The binder covers a patch of the transcriptional regulator TtgR where several helices and a loop bring aromatic and aliphatic side chains together, with charged groups around the rim. The binder itself is a 78-residue, three-helix miniprotein. Every structure and outcome described here is computed rather than measured.

Target sequence: MDGGFDNVRVLVIAQTLGVTRGSFYWHFNDHADLVSSLIERWRKREVELDRALQLDATEDPKADLEHLLEAALAHAGADLENMRFELALRGLGRRDPVVAKMLVEVDAARMALFEDKFLRLTDDPKTAEELAVLFYLAIVGSYQALSRPTSPPQAKDYLKGIITDYLIRRQVKT

Starting binder: SSEMKSILSQIAKLTIEILADAREKKNGDPNVTEDDVDDMLAFVLAYVDEDSEEAVENFERFAELLLAEYEKVKAEQQ

Here is the predicted structure of the unmutated complex.
Amino acid sequence: MDGGFDNVRVLVIAQTLGVTRGSFYWHFNDHADLVSSLIERWRKREVELDRALQLDATEDPKADLEHLLEAALAHAGADLENMRFELALRGLGRRDPVVAKMLVEVDAARMALFEDKFLRLTDDPKTAEELAVLFYLAIVGSYQALSRPTSPPQAKDYLKGIITDYLIRRQVKT
Amino acid sequence: SSEMKSILSQIAKLTIEILADAREKKNGDPNVTEDDVDDMLAFVLAYVDEDSEEAVENFERFAELLLAEYEKVKAEQQ
């Protein structure tokens, strides 16, 4: 119903941008190129974050993993936006093989990070790999549970608690 | 919706970053300009279905978020 006001805004923007549009094509060929660039930039940011977490490791392997989990499940506004954006990408990846490939690359980088941290905890490469898989699945599942509009207020603390207890704190050197 | 706003906000942030990347490749300087933002909005607008109120509303929300991100980056460059 408020289309008159919205139409005025869109028209003003279109008139302004139409004057400068001709110079923009040197950045991007089409809409698909822009979408791919956005996802690739997201992929690079995620890899840089993983590297920073790896370099910021502490002496205590359990504390290191708890810090990683806290970072992965942080609930600041930007972090919630990241969860929702990643879930949207994973939905798109079921339909788009280019997006699927980029998600595989992000998953591989994250799995390597998790395996390294669990290896410090368990001293057993096989167990570390298995725990890393479970840890990854728990985090992705938590993104789904926490992004819902009906998520209970304590859901994050509950999920963090059970992941920490079963996958981190109960582990002993083998 | 709150979920759509979150997604558009993340897209706006990433858009500023790829504009900076493109500037760095072209000029060796990552400083994004107001013209870059206007050009990006024109590019995106070309794919908006003007007969869809939802598409128009999403574009307007994206434009507001993108301009807000540009202003943050501009302030940080001082």

The binder's first helix lies along target F85, W42, L38 and R41, while its second meets target L17, F24, H31 and L34. Edits always refer to binder residues, and each variant is compared with its parent, the best design so far.

## Variant 1: D21Q, A42E, F43I

Binder D21 forms a salt bridge with target R41, A42 rests on target L17, and F43 sits among target F24, F28, D30, H31 and L34. Against its parent, this variant is predicted to bind far more weakly. No reliable pose emerges. Losing a charge pair, setting an acid beside leucine and removing a ring could each contribute.

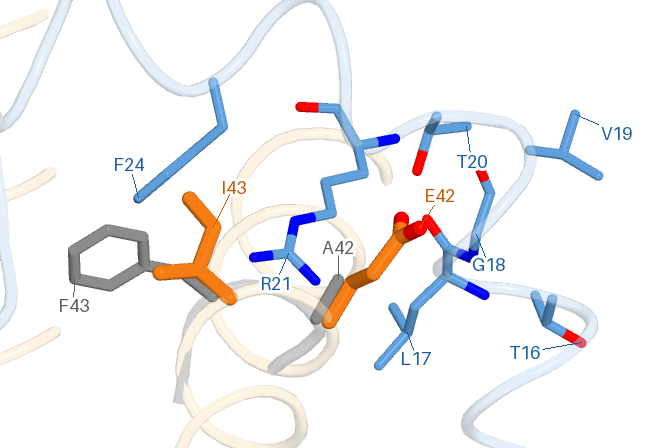
F43I and A42E on the parent's pose near target L17, R21 and F24, with old side chains gray, new ones orange and target residues blue. Dashes in these pictures mark polar contacts in a single prediction; a bond that most other predictions lack is treated as absent in the text.

## Variant 2: S6A, I18V, A46Q

Binder S6 touches target E81 and hydrogen-bonds to R84, I18 lies against target F28, S37, L38 and R41, and A46 grazes target R21. The variant's predicted binding is better, and it becomes the parent. V18 keeps all four neighbours, and Q46 reaches far enough to hydrogen-bond to target R21. That bond may offset those that binder positions 2 and 6 lose with target R84, though no edit is tested alone.

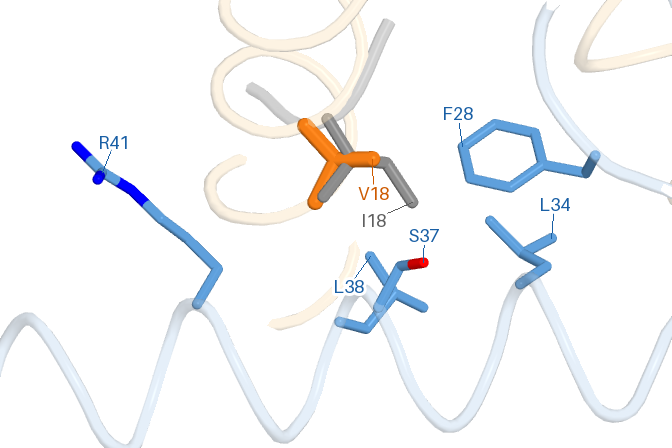
I18V among target F28, L34, S37, L38 and R41.

## Variant 3: A6M, V18F, F43A, E60R

Binder A6 touches target E81, V18 sits by target F28 and L38, F43 contacts target F24, H31 and L34, and E60 has no lasting partner. One would expect this variant to bind far more weakly than its parent. The model cannot place it with confidence. Phenylalanine may crowd position 18, while alanine leaves the space at 43 unfilled.

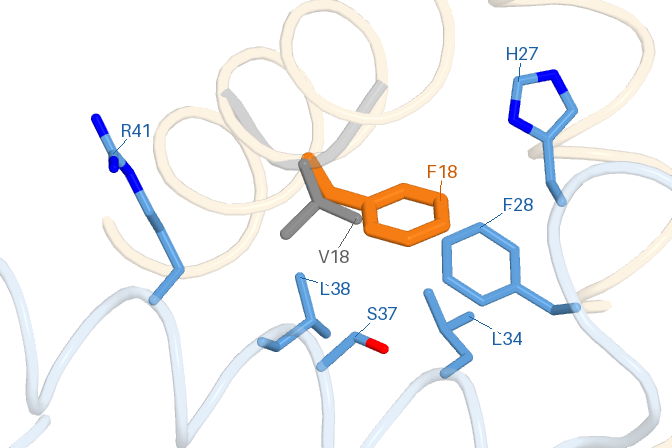
V18F on the parent's pose near target F28, S37, L38 and R41.

## Variant 4: V18A, D39H, F43L, E50L

Binder V18 and F43 occupy neighbouring nonpolar patches, D39 hydrogen-bonds to target S23 and touches F24, and E50 skims target N7. In the calculations, these edits weaken binding greatly and leave the pose uncertain. Shrinking two hydrophobic side chains at once probably costs too much packing.

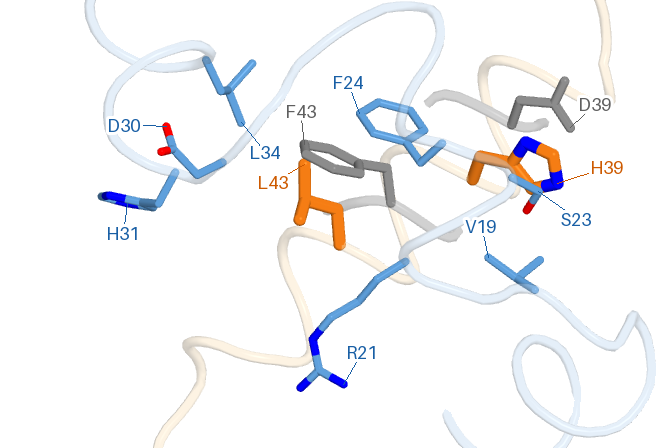
F43L and D39H near target S23, F24, H31 and L34.

## Variant 5: L14F, R23Y, E50L

Binder L14 nestles among target R41, W42 and F85, whereas R23 and E50 only brush target W26 and N7. Together the edits seem, by prediction, to hurt binding badly. No dependable pose results. L14F is the natural suspect, since a rigid ring may not fit where a branched leucine does.

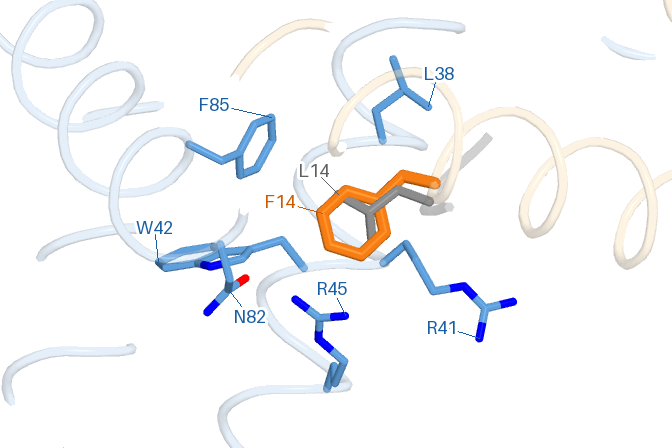
L14F beside target L38, R41, W42 and F85.

## Variant 6: A6V, E17S, D36E

Binder A6 contacts target E81, E17 forms salt bridges with target R41 and R45, and D36 lies at the fringe of target W26 and H27. As modelled, the variant binds much worse, without a settled pose. Serine is short and neutral, so it is unlikely to replace an acid that serves two arginines.

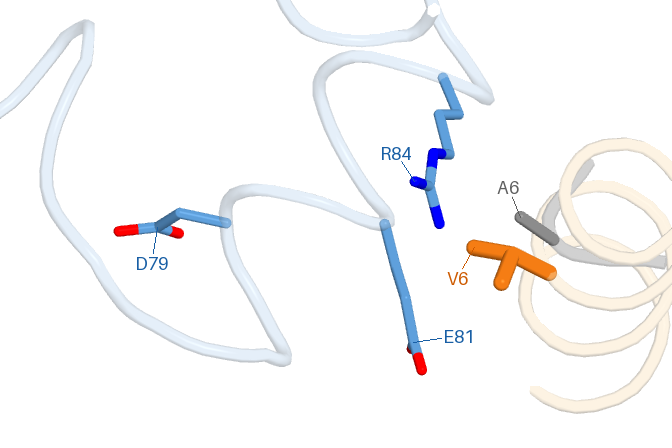
A6V near target D79, E81 and R84.

## Variant 7: I11F, F43A, Q46L

Binder I11 leans on target F85, F43 on target F24, H31 and L34, and Q46 hydrogen-bonds to target R21. Set against the parent, the variant has far weaker predicted binding and no trustworthy pose. Alanine removes the ring and leucine cannot make the side-chain hydrogen bond, so the effect of I11F is obscured.

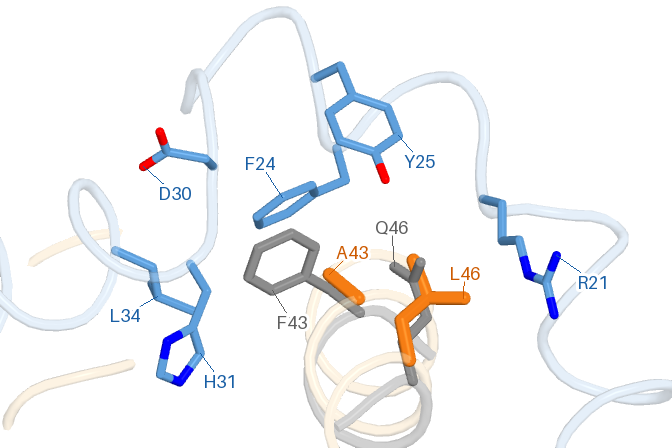
F43A and Q46L near target R21, F24, H31 and L34.

## Variant 8: L14E, L19Q, K26L, E50D

Binder L14 contacts target R41, W42 and F85, and K26 lies on target W26. L19 and E50 have only glancing contact with target H27 and N7. The computed binding is much worse, and the placement unresolved. Although target R41 is close, glutamate at 14 would probably pay heavily for shedding water beside two aromatic rings.

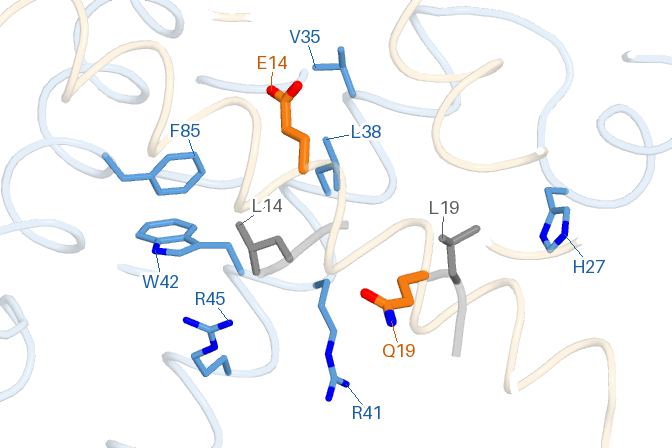
L14E and L19Q on the parent's pose near target H27, R41, W42 and F85.

## Variant 9: M40L, F43L, V44I, Q46L

Binder M40 and F43 share target F24 and L34, with M40 also touching F28. V44 just reaches target L34, and Q46 bonds to target R21. One would expect far weaker binding from this variant. It finds no convincing pose. The edits at 40, 43 and 44 all preserve hydrophobicity, so shape may matter here, as may the loss of the Q46 amide.

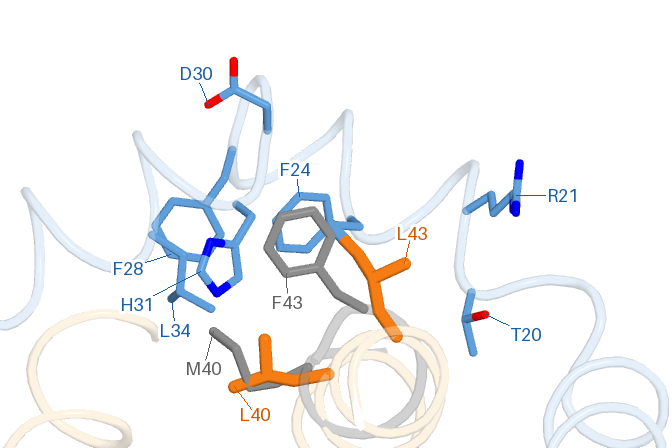
F43L and M40L near target F24, F28, H31 and L34.

## Variant 10: L14F, A22V, D36A

Binder L14 sits against target R41, W42 and F85, A22 touches target H27, and D36 grazes target W26 and H27. These edits are predicted to weaken binding sharply, with no clear pose. L14F has now fared poorly with two different sets of companions, strengthening the inference that the ring fits badly.

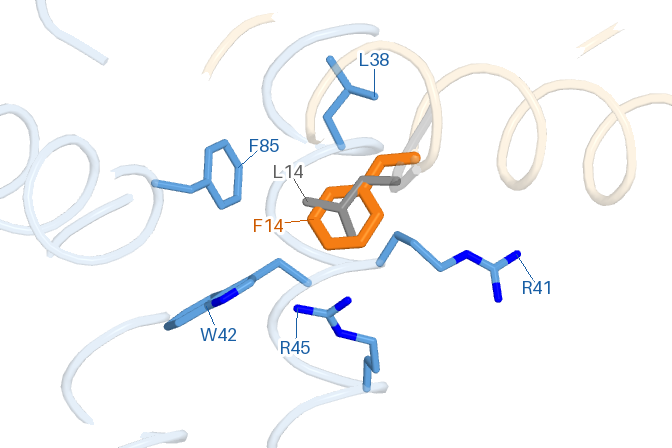
L14F among target L38, R41, W42, R45 and F85.

## Variant 11: F43Y, L45R, Q46A, E53Y

Binder F43 contacts target F24, D30, H31 and L34, L45 covers target I13 and A14, Q46 bonds to target R21, and E53 has no regular contact. In the model, the combination seems to hurt binding. The pose shifts, with Y43 hydrogen-bonding to target H31 and the other three new residues making no persistent contact. Binder D39 and A42 also leave target F24 and L17. Retaining a ring may preserve a pose, but the new bonds apparently cannot repay the losses along the second helix.

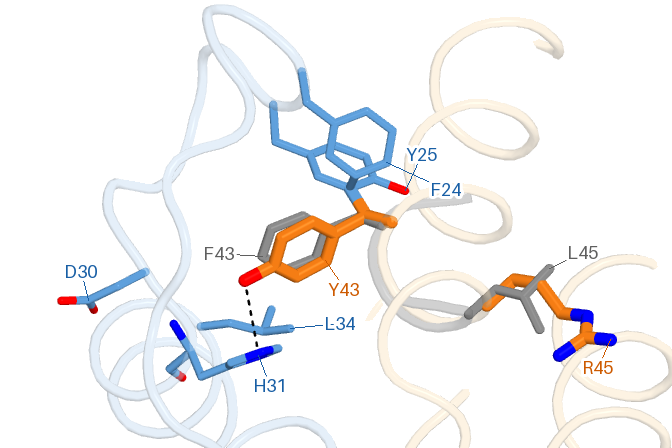
F43Y and L45R near target F24, Y25, H31 and L34, with the parent laid onto the new pose.

## Variant 12: S2Q, E17Q, D21Q

Binder S2 brushes target R84, E17 pairs with target R41 and R45, and D21 also pairs with R41. The variant is predicted to bind far worse and has no reliable pose. Glutamine can hydrogen-bond but carries no charge, which suggests that these arginines need acidic partners.

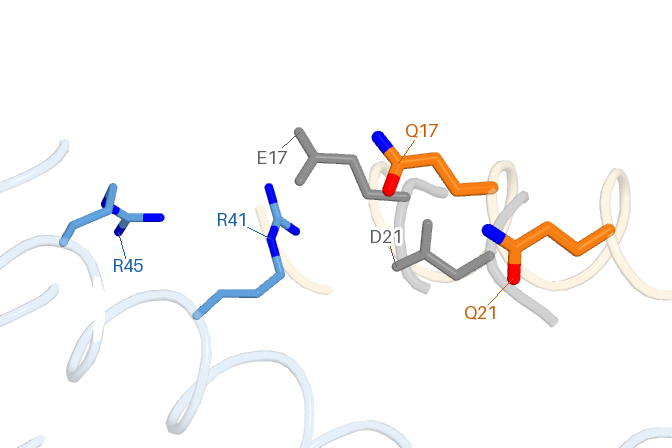
E17Q and D21Q facing target R41 and R45.

## Variant 13: T15L, A22K, K26R, M40L

Binder T15 scarcely reaches target L38, A22 and K26 touch target H27 and W26, and M40 contacts target F24, F28 and L34. Compared with the parent, the variant is predicted to bind more tightly, and its edits are carried forward. L15 and I11 now pack against target L38, K22 and L40 against F28, and R26 against Y25. Better coverage of the target's L38 is a plausible gain, although binder V18 leaves it and F43 loses target F24 and H31. M40L is evidently tolerated in this company, despite its presence in variant 9.

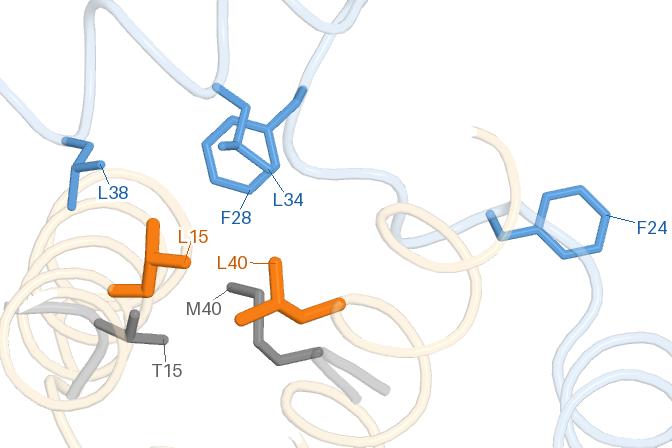
M40L and T15L near target F24, F28, L34 and L38.

## Variant 14: S9A, K13R, L45A

Binder S9 hydrogen-bonds to target E81, K13 forms a salt bridge with it, and L45 rests on target A14. Predicted binding improves, making this variant the parent. A9 still touches target E81, and R13 keeps the salt bridge, though it approaches the like-charged target R45. A45 contacts target A14 and Q15, binder V48 gains target L11, and F43 regains target H31. The smaller residue at 45 may let the second helix settle closer, but the three edits cannot be separated.

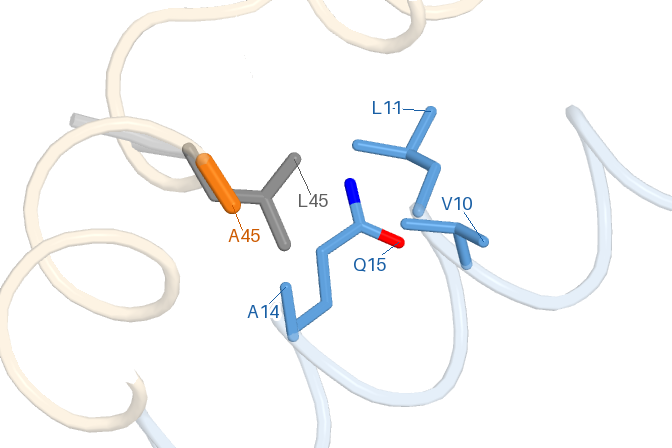
L45A beside target V10, L11, A14 and Q15.

## Variant 15: A6K, L19H, A63F

Binder A6 touches target E81 and R84, L19 lies on target H27, and A63 skims target V10. One would expect much weaker binding than the parent's. The pose is undetermined. Lysine at 6 could meet repulsion from target R84, and either alanine replacement could cause crowding.

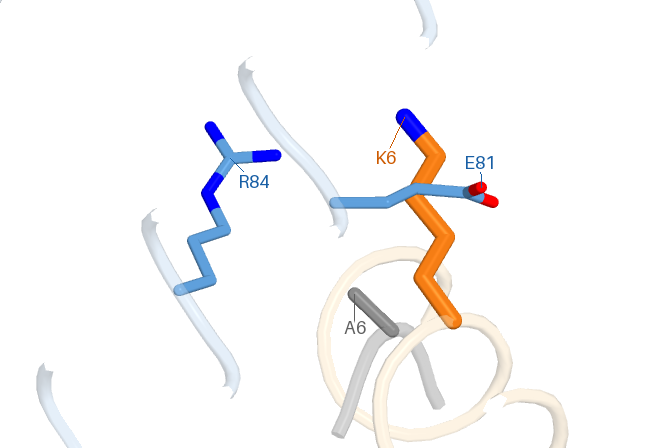
A6K near target E81 and R84.

## Variant 16: I7W, D39I, A42V, E64S

Binder I7 contacts target R84, F85 and A88, D39 pairs with target R21 while touching F24 and H27, and A42 meets target L17. E64 has no steady partner. The calculations predict a large loss of binding and give no firm pose. Isoleucine cannot keep the salt bridge, and added bulk at 7 and 42 may hold the surfaces apart.

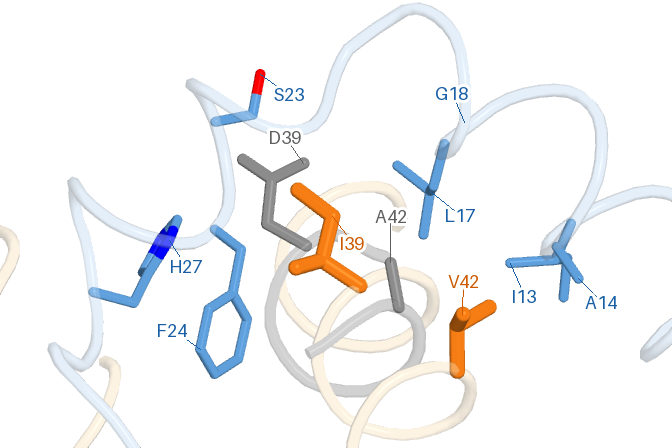
D39I and A42V near target L17, S23, F24 and H27.

## Variant 17: E17W, R23M, R26W

Binder E17 pairs with target R41 and R45, R23 grazes target W26, and R26 lies against it. By prediction, these edits seem to hurt binding severely. In a shifted pose, binder W17 touches target R41, M23 touches target H27, and the new tryptophan at 26 meets the target's W26. Binder K22 gains a salt bridge to target D33, but both bridges from 17 vanish, probably a greater loss.

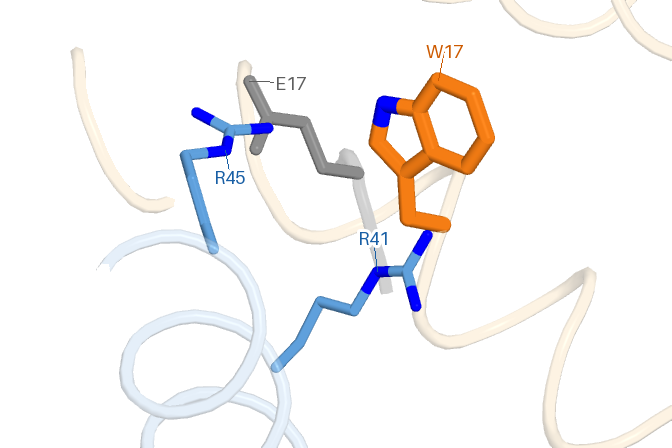
E17W beside target R41 and R45.

## Variant 18: A9S, R13I, L15I

Binder A9 touches target E81, R13 pairs with it near target R45, and L15 spans target L34 and L38. This variant is expected to bind much worse. The pose moves: S9 hydrogen-bonds to target E81, but I13 loses the salt bridge and I15 keeps only target L38. The links from binder Q10 to target N82 and from D35 to target R21 also break. Relieving the like-charge contact appears insufficient compensation.

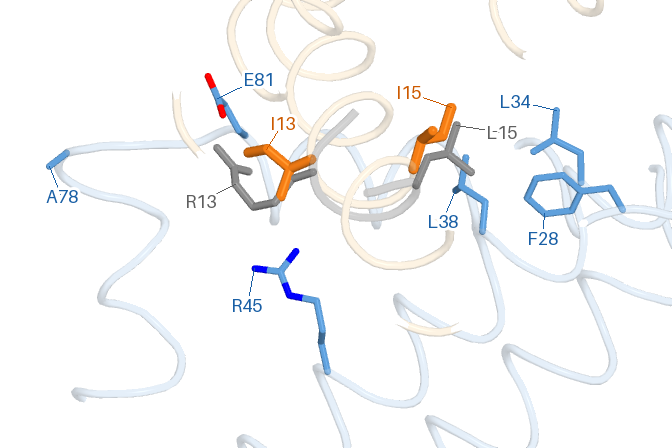
R13I and L15I near target L34, L38, R45 and E81.

## The final design and its surface

Variant 14 is the best design overall, with a confidently modelled interface and far better predicted binding than the start. It carries S6A, I18V and A46Q, then T15L, A22K, K26R and M40L, then S9A, K13R and L45A.

Final binder: SSEMKAILAQIARLLIEVLADKREKRNGDPNVTEDDVDDLLAFVAQYVDEDSEEAVENFERFAELLLAEYEKVKAEQQ

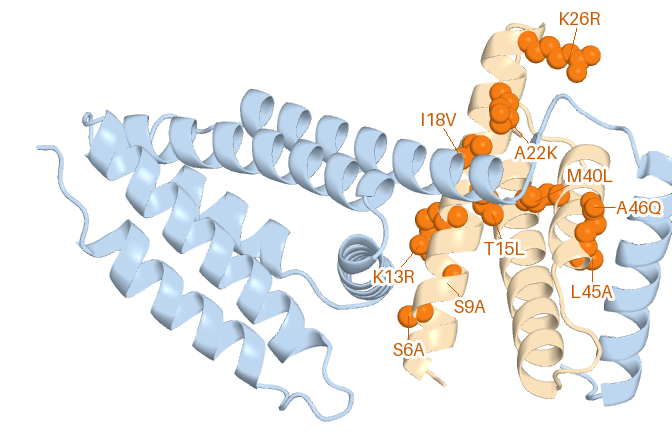
The final complex, with the target pale blue, the binder pale orange and side chains that differ from the start as orange spheres.

Because edits always come in groups, the preferences at single positions are inferences. The predictions favor aliphatic residues along the binder's first helix: isoleucines at 7 and 11 against target F85, leucine at 14 beside target W42, leucine at 15 over target L34 and L38, and valine at 18 by target F28. On the second helix they favor leucine at 40 and phenylalanine at 43, which covers target F28, H31 and L34. Alanine suits the close approaches at 6, 9, 42 and 45.

Around this core, the predictions favor complementary polar groups: acids at binder 17 and 21 for target R41 and R45, acids at 35 and 39 for target R21, a basic residue at 13 for target E81, and glutamine at 10 for target N82. The changes to avoid are neutralizing these charge pairs, removing the ring at 43, putting a ring or an acid at 14, and adding bulk at 6, 18 or 42.